Client: How does an antibody grip a site where oily side chains and exposed, glycine-rich backbone lie beside charges of both signs? The target is ferrous iron transport protein A.

Its sequence: MRLCEVEPGRSVRVKRITGGPVGRFMEMGLLPGTEVKVVKRAPLGDPIEVIVRGYRLSLRLEEAKYLEVE

The starting Fv: VH: QVQLVQSGAEVKKPGASVKVSCKASGYTFTKYFISWVRQAPGQGIEWMGWIYPKNDSPNYAQKVQGRVTMTTDRSTSTAYMDLRSLRSDDTAVYYCARVAFAGVSDSSYHLGIDVWGQGTTVTVSS VL: DVVMTQSPLSLPVTLGQPASISCRSSQSLVHSGGNSYVNWFQQRPGQSPRRLIYKTSNRASGVPDRFSGSGSGTDFTLKISRVEAEDVGFYYCMQMDMFPLTFGGGTKVEIK

Folding the sequences together gives this model.
Amino acid sequence: MRLCEVEPGRSVRVKRITGGPVGRFMEMGLLPGTEVKVVKRAPLGDPIEVIVRGYRLSLRLEEAKYLEVE
Amino acid sequence: QVQLVQSGAEVKKPGASVKVSCKASGYTFTKYFISWVRQAPGQGIEWMGWIYPKNDSPNYAQKVQGRVTMTTDRSTSTAYMDLRSLRSDDTAVYYCARVAFAGVSDSSYHLGIDVWGQGTTVTVSS
Amino acid sequence: DVVMTQSPLSLPVTLGQPASISCRSSQSLVHSGGNSYVNWFQQRPGQSPRRLIYKTSNRASGVPDRFSGSGSGTDFTLKISRVEAEDVGFYYCMQMDMFPLTFGGGTKVEIK
């Protein structure tokens, strides 16, 4: 399952980074083993807002598709 | 001091496999990715993939997908790269390298490859 | 894959003079955060590479301040303000903006 497919309100754990802006993901702490909670989607469905290690982050679906989660 | 110490040189025939080890010391092994790259004689550097020791989660470059397996042994702080079905164009120096990222307790945010092993020469000859 | 094209291939320099190495990506490396994750490495003869620059313009720990990085979009530069004898070797750029991670072809710096 990819992060872009996760419904708002669910918490998932990053399994691996499969592509995309990997340097940015690492800087944001979006690493394997990290818990991510999907909080909401913007009115047009993109971007999504997530909580990572207590901080809120905004991700485009085109970015989130590169984060495999479980 | 952070160190990555690799296994010794290997000579292999086409069709064989090679497994290179990379023993880490001087840091918490499970907090950093280990990347594998190679450098063919007289050529540039090619990224092969990386693995996160905390959960043994690898990512492989497409060119080597299906022929490579990257694993770790957390009890010995050692990473392994197993390359199968060797061809003459796999002749290279293979490096392991530590990858730093945000959220590491070492207080430094020096993102990217920050420490390299000494290299392991793999020669594939018929 | 993002192709990183380095120039020049060979760079003979006089001691104490500046050196400049260019790296161009086949596509823009600017993401939603405005950053590019281009690294620069030095490989002295017979040694493994060492990191000089990360995130385009940040010097790695222990790297002399004569090394600097800059650039954005598709164009990235490593500068050595005053070349010293110990600076001979190969220099490589690498992007980690997209998988797979890709390196430039390298630039050989030698003393003239």
């Amino acid at each position: 399952m990819r992060l872009c497919e996760v419904e708002p309100g669910r918490s998932v754990r990053v399994k691996r980074i499969t592509g995309g802006p990997v340097g940015r993901f690492m800087e944001m702490g979006l690493l394997p083993g990290t818990e991510v909670k999907v909080v909401k989607r913007a009115p047009l469905g993109d971007p999504i807002e997530v909580i990572v290690r207590g901080y809120r982050l905004s991700l485009r679906l085109e970015e989130a598709k590169y984060l495999e989660v479980e | 001091q952070v160190q990555l110490v690799q296994s010794g040189a290997e000579v292999k025939k086409p069709g064989a496999s090679v497994k290179v080890s990379c023993k880490a010391s001087g840091y918490t092994f499970t907090k950093y990715f280990i990347s594998w790259v190679r450098q063919a004689p007289g050529q540039g550097i090619e990224w092969m993939g990386w693995i996160y020791p905390k959960n043994d989660s690898p990512n492989y470059a497409q060119k080597v997908q299906g022929r490579v397996t990257m694993t770790t042994d957390r009890s010995t702080s050692t990473a392994y790269m197993d390359l199968r079905s060797l061809r003459s164009d796999d002749t290279a120096v293979y490096y392991c390298a530590r990858v730093a990222f945000a959220g590491v307790s070492d207080s430094s945010y020096h993102l990217g490859i920050d420490v390299w092993g000494q290299g392991t020469t793999v020669t594939v000859s018929s | 894959d993002v192709v990183m094209t380095q120039s020049p291939l060979s760079l003979p320099v006089t001691l104490g003079q500046p050196a400049s190495i260019s790296c161009r990506s086949s596509q823009s490396l600017v993401h939603s955060g405005g950053n590019s994750y281009v690294n620069w490495f030095q490989q002295r003869p017979g040694q493994s590479p060492r990191r000089l620059i990360y995130k385009t313009s940040n010097r790695a720990s222990g790297v002399p301040d004569r090394f600097s990085g800059s650039g954005s979009g598709t164009d990235f530069t490593l500068k050595i303000s005053r070349v010293e004898a110990e600076d001979v070797g190969f220099y490589y750029c690498m992007q980690m903006d997209m998988f797979p991670l890709t390196f430039g072809g390298g630039t050989k710096v030698e003393i003239k």

Consultant: It has to cover the nonpolar surface while leaving polar groups with partners or water. All structures and outcomes here are computed, so experiments could tell a different story. Numbering is sequential along each chain. Binder residues carry HC (heavy chain) or LC (light chain), and unprefixed residues are the target's.

Client: HC F33 in CDR-H1 rests on P32, and LC D97 in CDR-L3 grazes G20, P21 and V22. What do HC F33L and LC D97N do?

Consultant: Predicted affinity is about unchanged, so the starting design remains the incumbent, the best so far. The leucine only brushes L31, while the asparagine forms a backbone hydrogen bond with V22. Loss and gain may cancel.

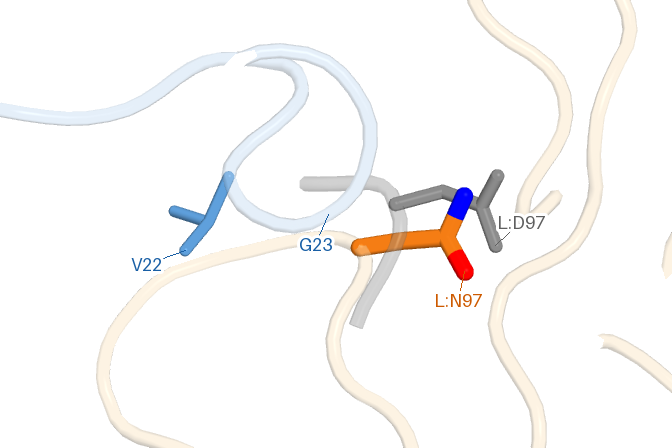
LC D97N beside V22 and G23, with the old side chain gray, the new one orange and target residues blue. Each close-up shows one of several predicted models, with close polar atoms joined by dashes; the discussion ignores those that don't recur across predictions.

Client: LC Y37 in CDR-L1 lies against G23, R24 and E27, hydrogen-bonding to the last. What about LC Y37R with LC D97L?

Consultant: The design is predicted to bind about as well, and is not kept. The arginine forms a salt bridge with E27, but LC K55 loses its own, suggesting a mere exchange of partners. The leucine's backbone bonds to V22 and G23.

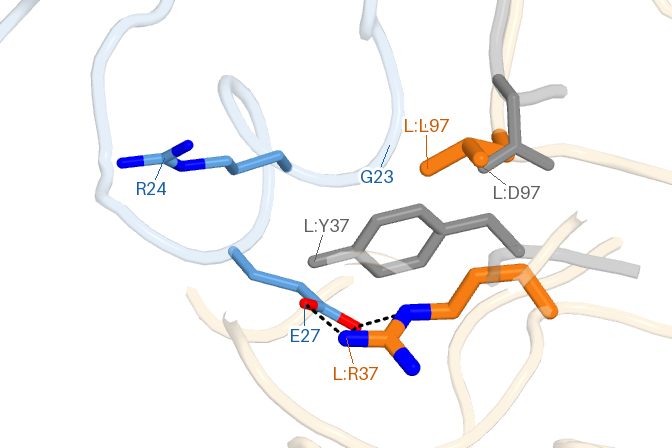
LC D97L and LC Y37R with G23, R24 and E27.

Client: HC N55 in CDR-H2 hydrogen-bonds to the K15 backbone, and HC F101 in CDR-H3 covers M26 and L31. And HC N55W with HC F101M?

Consultant: Predicted affinity holds level, and the incumbent stays. Tryptophan contacts R13, P32 and G33, bonding to the P32 backbone instead. Methionine still covers M26 and L31, so it seems an adequate nonpolar substitute.

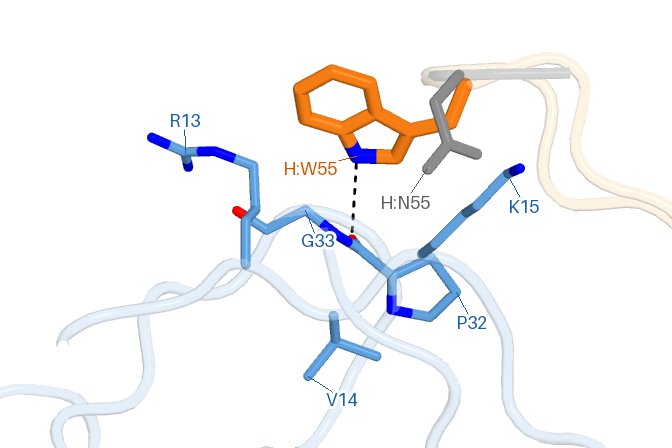
HC N55W with R13, K15, P32 and G33.

Client: HC G103 skims R53. LC M96 touches M26 and shares a backbone hydrogen bond with G23, while LC F99 covers I17, T18, G19 and V22. What of HC G103H, LC M96R and LC F99V?

Consultant: Predicted affinity falls, and no reliable pose emerges. A charge near M26 or a shrunken nonpolar contact could be responsible, but the effects cannot be separated.

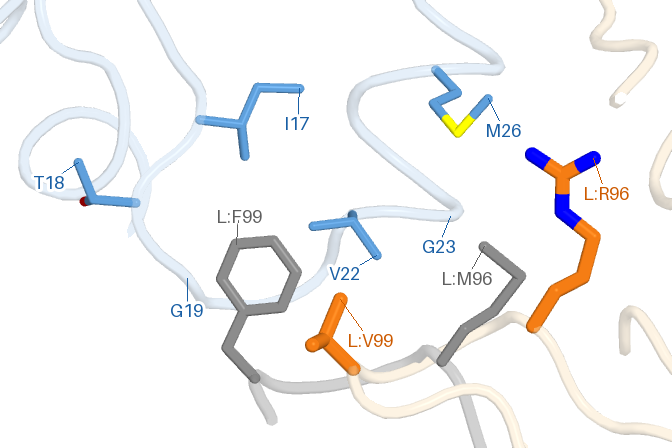
LC F99V and LC M96R with I17, V22, G23 and M26.

Client: HC Y52 leans on P32, near HC N55 and its bond to K15. How do HC Y52H and HC N55L fare?

Consultant: This design is predicted to bind more weakly. Its geometry is uncertain, though the smaller, more polar histidine may cover the proline less well.

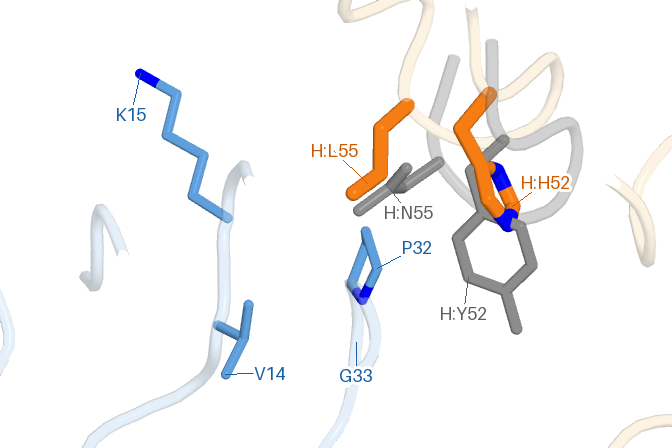
HC N55L and HC Y52H with K15 and P32.

Client: Consider HC G103R and LC G33I. The first glycine skims R53, and the second has no stable contact.

Consultant: Predicted affinity barely moves, so neither is kept. The arginine finds no lasting partner and the isoleucine only grazes R24, which suggests that neither adds useful surface.

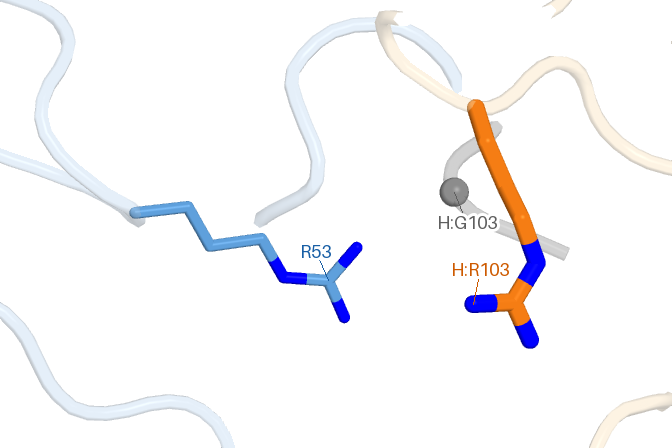
HC G103R with R53.

Client: What about HC F33L, LC Y37E and LC D97K, replacing residues that meet P32, E27 and, lightly, P21?

Consultant: Predicted affinity decreases, with no dependable structure. HC F33L is tolerated in the earlier pairing, so repulsion between the new glutamate and E27 is a plausible cause, though the lysine may contribute.

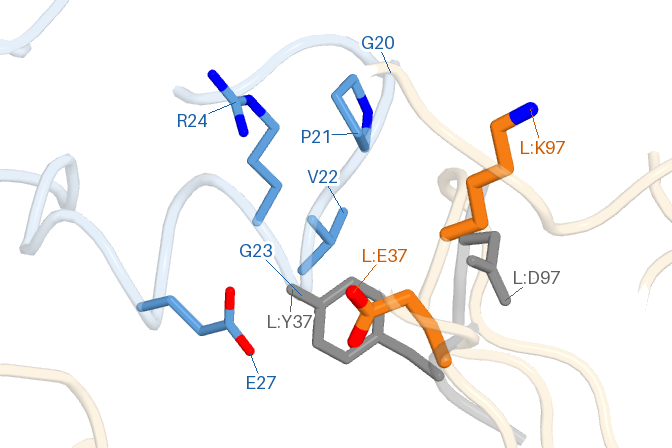
LC Y37E and LC D97K with P21, R24 and E27.

Client: HC A102 touches E27 and bonds backbone to backbone with M26. Suppose HC A102L joins HC N55S and LC M96Y, at the K15 and G23 contacts?

Consultant: The combination is predicted to bind worse and cannot be placed confidently. Leucine or tyrosine might crowd a close backbone approach to the target's helix.

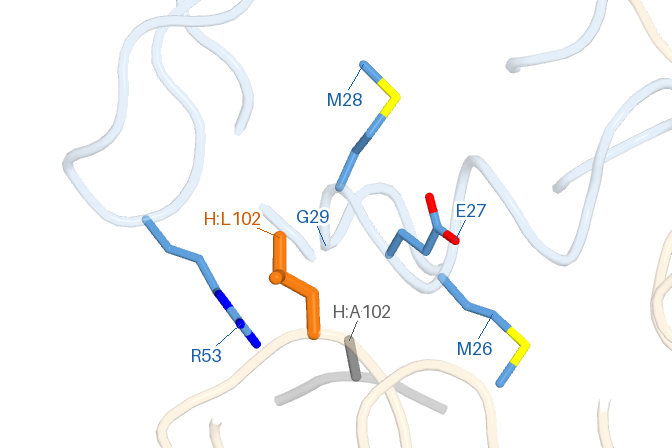
HC A102L with M26, E27 and R53.

Client: And LC M96K with LC F99V, changing the residues over M26 and the loop after I17?

Consultant: Predicted affinity falls, again without a trustworthy pose. HC G103 is untouched this time, which strengthens the inference that at least one of these LC positions needs its nonpolar side chain.

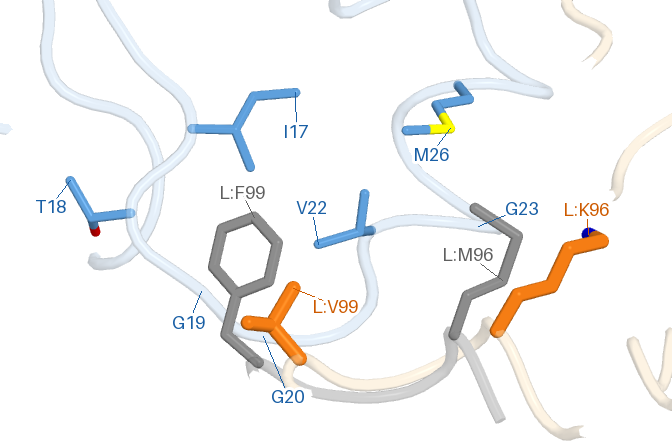
LC F99V and LC M96K with I17, G19, V22 and M26.

Client: What happens with HC N55L and HC G103T, at the K15 bond and the glancing R53 contact?

Consultant: Predicted affinity is much the same, and the incumbent stands. Leucine trades the bond for contact with P32, while threonine has no steady partner. That tolerance casts suspicion on HC Y52H in the earlier pair.

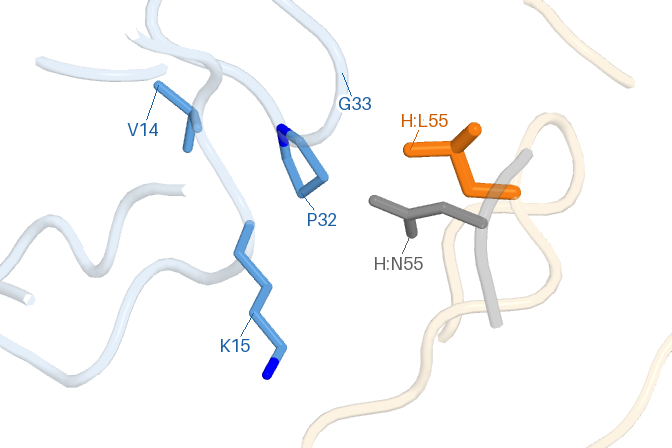
HC N55L with K15, P32 and G33.

Client: How about HC F101Y, over M26 and L31, with LC D97I, at the edge of G20 and P21?

Consultant: That design is predicted to bind more weakly, and its contacts are unresolved. Burying a hydroxyl against nonpolar residues could be costly, as could a beta-branched side chain in CDR-L3.

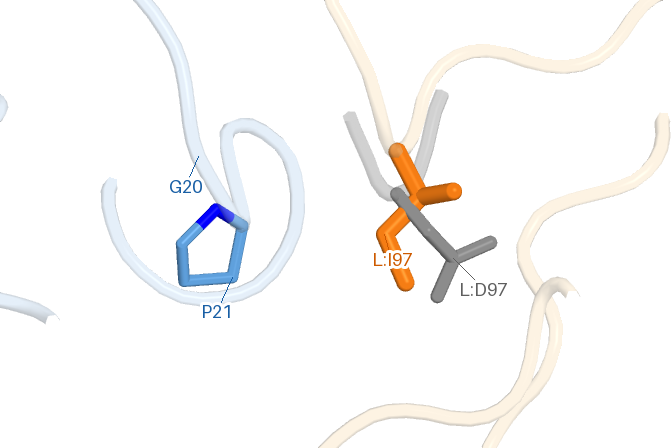
LC D97I with G20 and P21.

Client: HC S57 hydrogen-bonds to the K15 backbone. What follows from HC S57Y with LC D97V?

Consultant: Predicted affinity decreases, leaving no clear pose. Tyrosine may not fit where serine does. Valine also branches like isoleucine, but neither is examined alone.

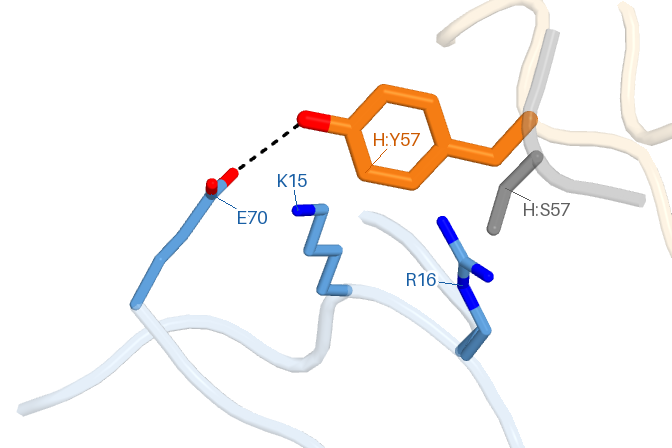
HC S57Y with K15, R16 and E70.

Client: LC S32 hydrogen-bonds to R24, while LC G33 has no regular partner. What do LC S32A and LC G33D give?

Consultant: Predicted affinity rises, and this becomes the incumbent. Neither new residue holds a steady contact, and LC Y37 loses its bond to E27. Elsewhere HC F33 gains M26, HC L111 gains G23 and LC M98 gains G20. The contacts offer no clear explanation, though aspartate may attract R24 from a distance.

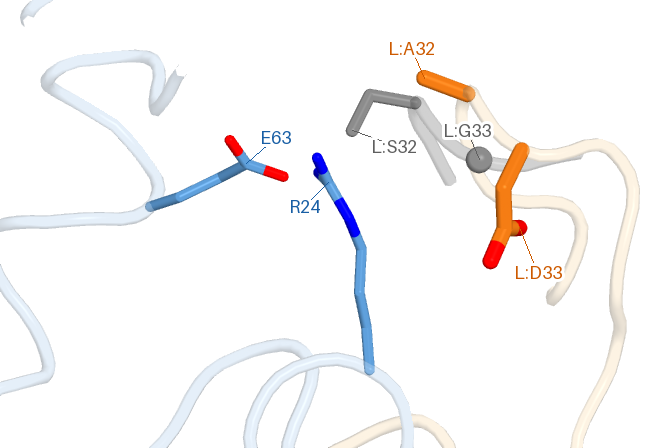
LC S32A and LC G33D with R24 and E63.

Client: In this incumbent, HC A102 touches E27, LC D97 has a backbone bond to V22, and LC M98 covers G20 and P21. What about HC A102P, LC D97S and LC M98W?

Consultant: The design is predicted to bind far more tightly, and all three mutations carry forward. Their partners stay the same, while LC H31 gains R24. Tryptophan may cover the glycine and proline more fully, the new proline may stiffen CDR-H3, and serine may avoid the cost of burying a charge. None can take sole credit.

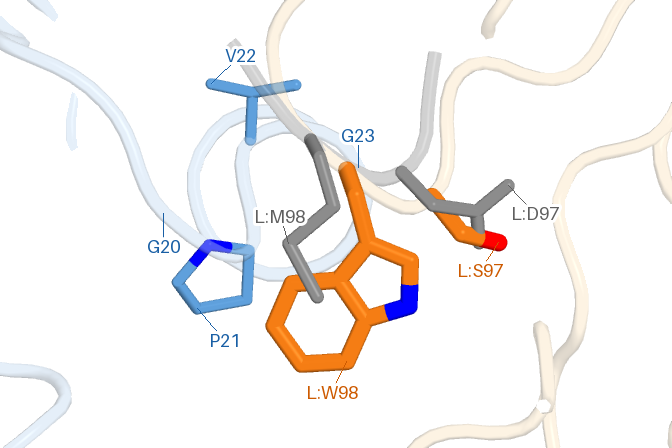
LC D97S and LC M98W with G20, P21 and V22.

Client: HC F101 covers M26 and L31, HC P102 touches E27, and LC K55 in CDR-L2 pairs with that glutamate. What of HC F101L, HC P102I and LC K55R?

Consultant: Predicted affinity falls below the incumbent's. Leucine and isoleucine retain those partners, but arginine loses the salt bridge, and HC F33 loses a contact with L31. The missing charge pair is a likely contributor.

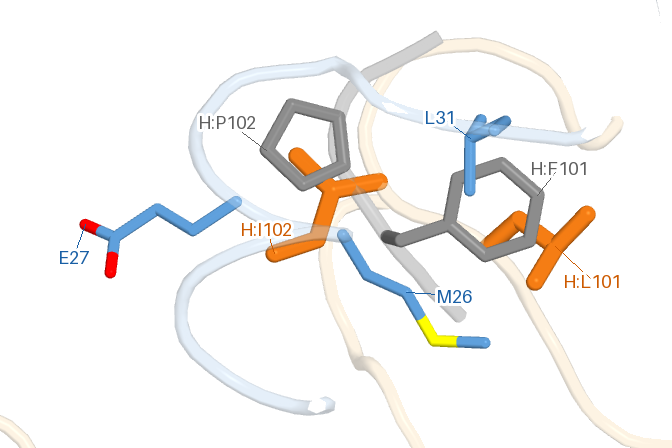
HC F101L and HC P102I with M26, E27 and L31.

Client: LC H31 lies against P21 and R24, and LC A32 hardly reaches R24. How do LC H31D and LC A32S fare?

Consultant: This design is predicted to bind better and becomes the incumbent. The restored serine hydrogen-bonds to R24 and E63, while LC D31 and LC D33 both contact R24. An acidic, polar loop plausibly complements that arginine.

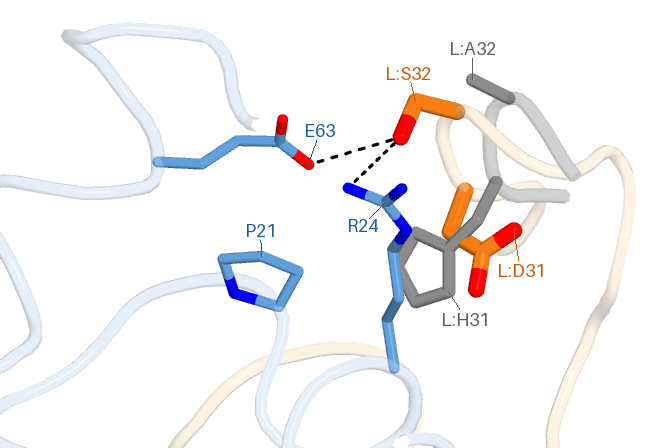
LC H31D and LC A32S with P21, R24 and E63.

Client: LC M96 and LC S97 make backbone bonds to G23 and V22, and LC W98 covers G20 and P21. What about LC M96Y, LC S97D and LC W98F?

Consultant: Predicted affinity falls sharply, with no credible pose, so the incumbent stays. Crowding by tyrosine, the returning charge and the smaller ring could each contribute.

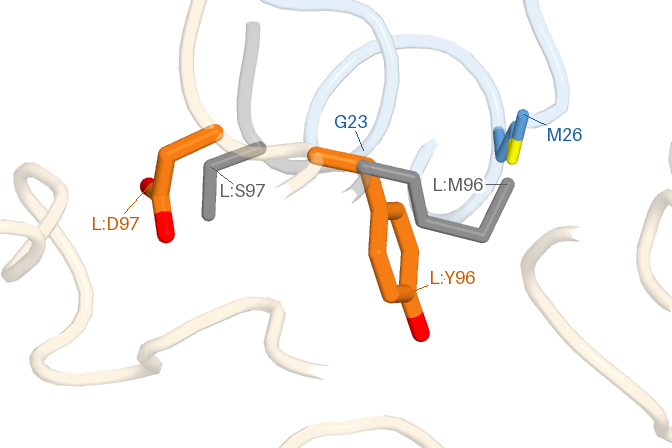
LC S97D and LC M96Y with G23 and M26.

Client: Which design is best overall?

Consultant: The incumbent, carrying HC A102P, LC H31D, LC G33D, LC D97S and LC M98W. It is predicted to bind far more tightly than the start, with a confidently modelled interface.

Its sequence: VH: QVQLVQSGAEVKKPGASVKVSCKASGYTFTKYFISWVRQAPGQGIEWMGWIYPKNDSPNYAQKVQGRVTMTTDRSTSTAYMDLRSLRSDDTAVYYCARVAFPGVSDSSYHLGIDVWGQGTTVTVSS VL: DVVMTQSPLSLPVTLGQPASISCRSSQSLVDSDGNSYVNWFQQRPGQSPRRLIYKTSNRASGVPDRFSGSGSGTDFTLKISRVEAEDVGFYYCMQMSWFPLTFGGGTKVEIK

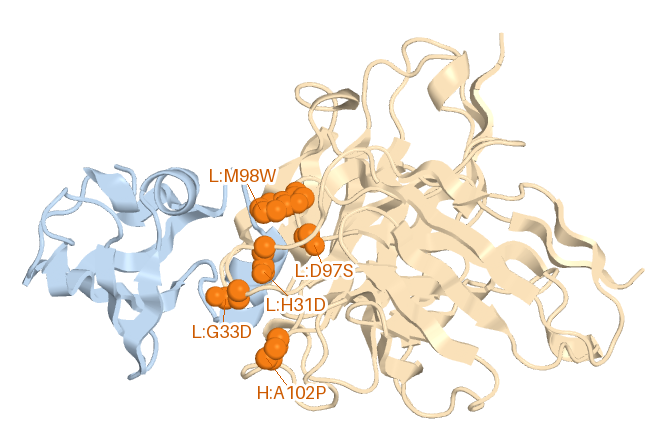
The final complex, with the target pale blue, the binder pale orange and side chains that differ from the start as orange spheres.

Client: So what does this target want from a binder?

Consultant: The predictions favor nonpolar cover over V22, M26, L31 and P32, supplied by HC F33, HC W50, HC Y52, HC F101 and HC L111. Along G19 to G23, they favor backbone hydrogen bonds from CDR-L3, with small LC S97 beside aromatic LC W98 and LC F99. At the charged edge, LC K55 pairs with E27, which HC P102 also touches, while LC D31, LC S32 and LC D33 surround R24, the last forming a salt bridge.

They disfavor an acid facing E27, leaving that glutamate unpaired, and shrinking LC F99 or giving LC M96 a positive charge or a ring. Histidine at HC 52, tyrosine at HC 57 or HC 101, and beta-branching at LC 97 are also suspect. Each of these warnings rests on combined mutations, so individual blame remains an inference.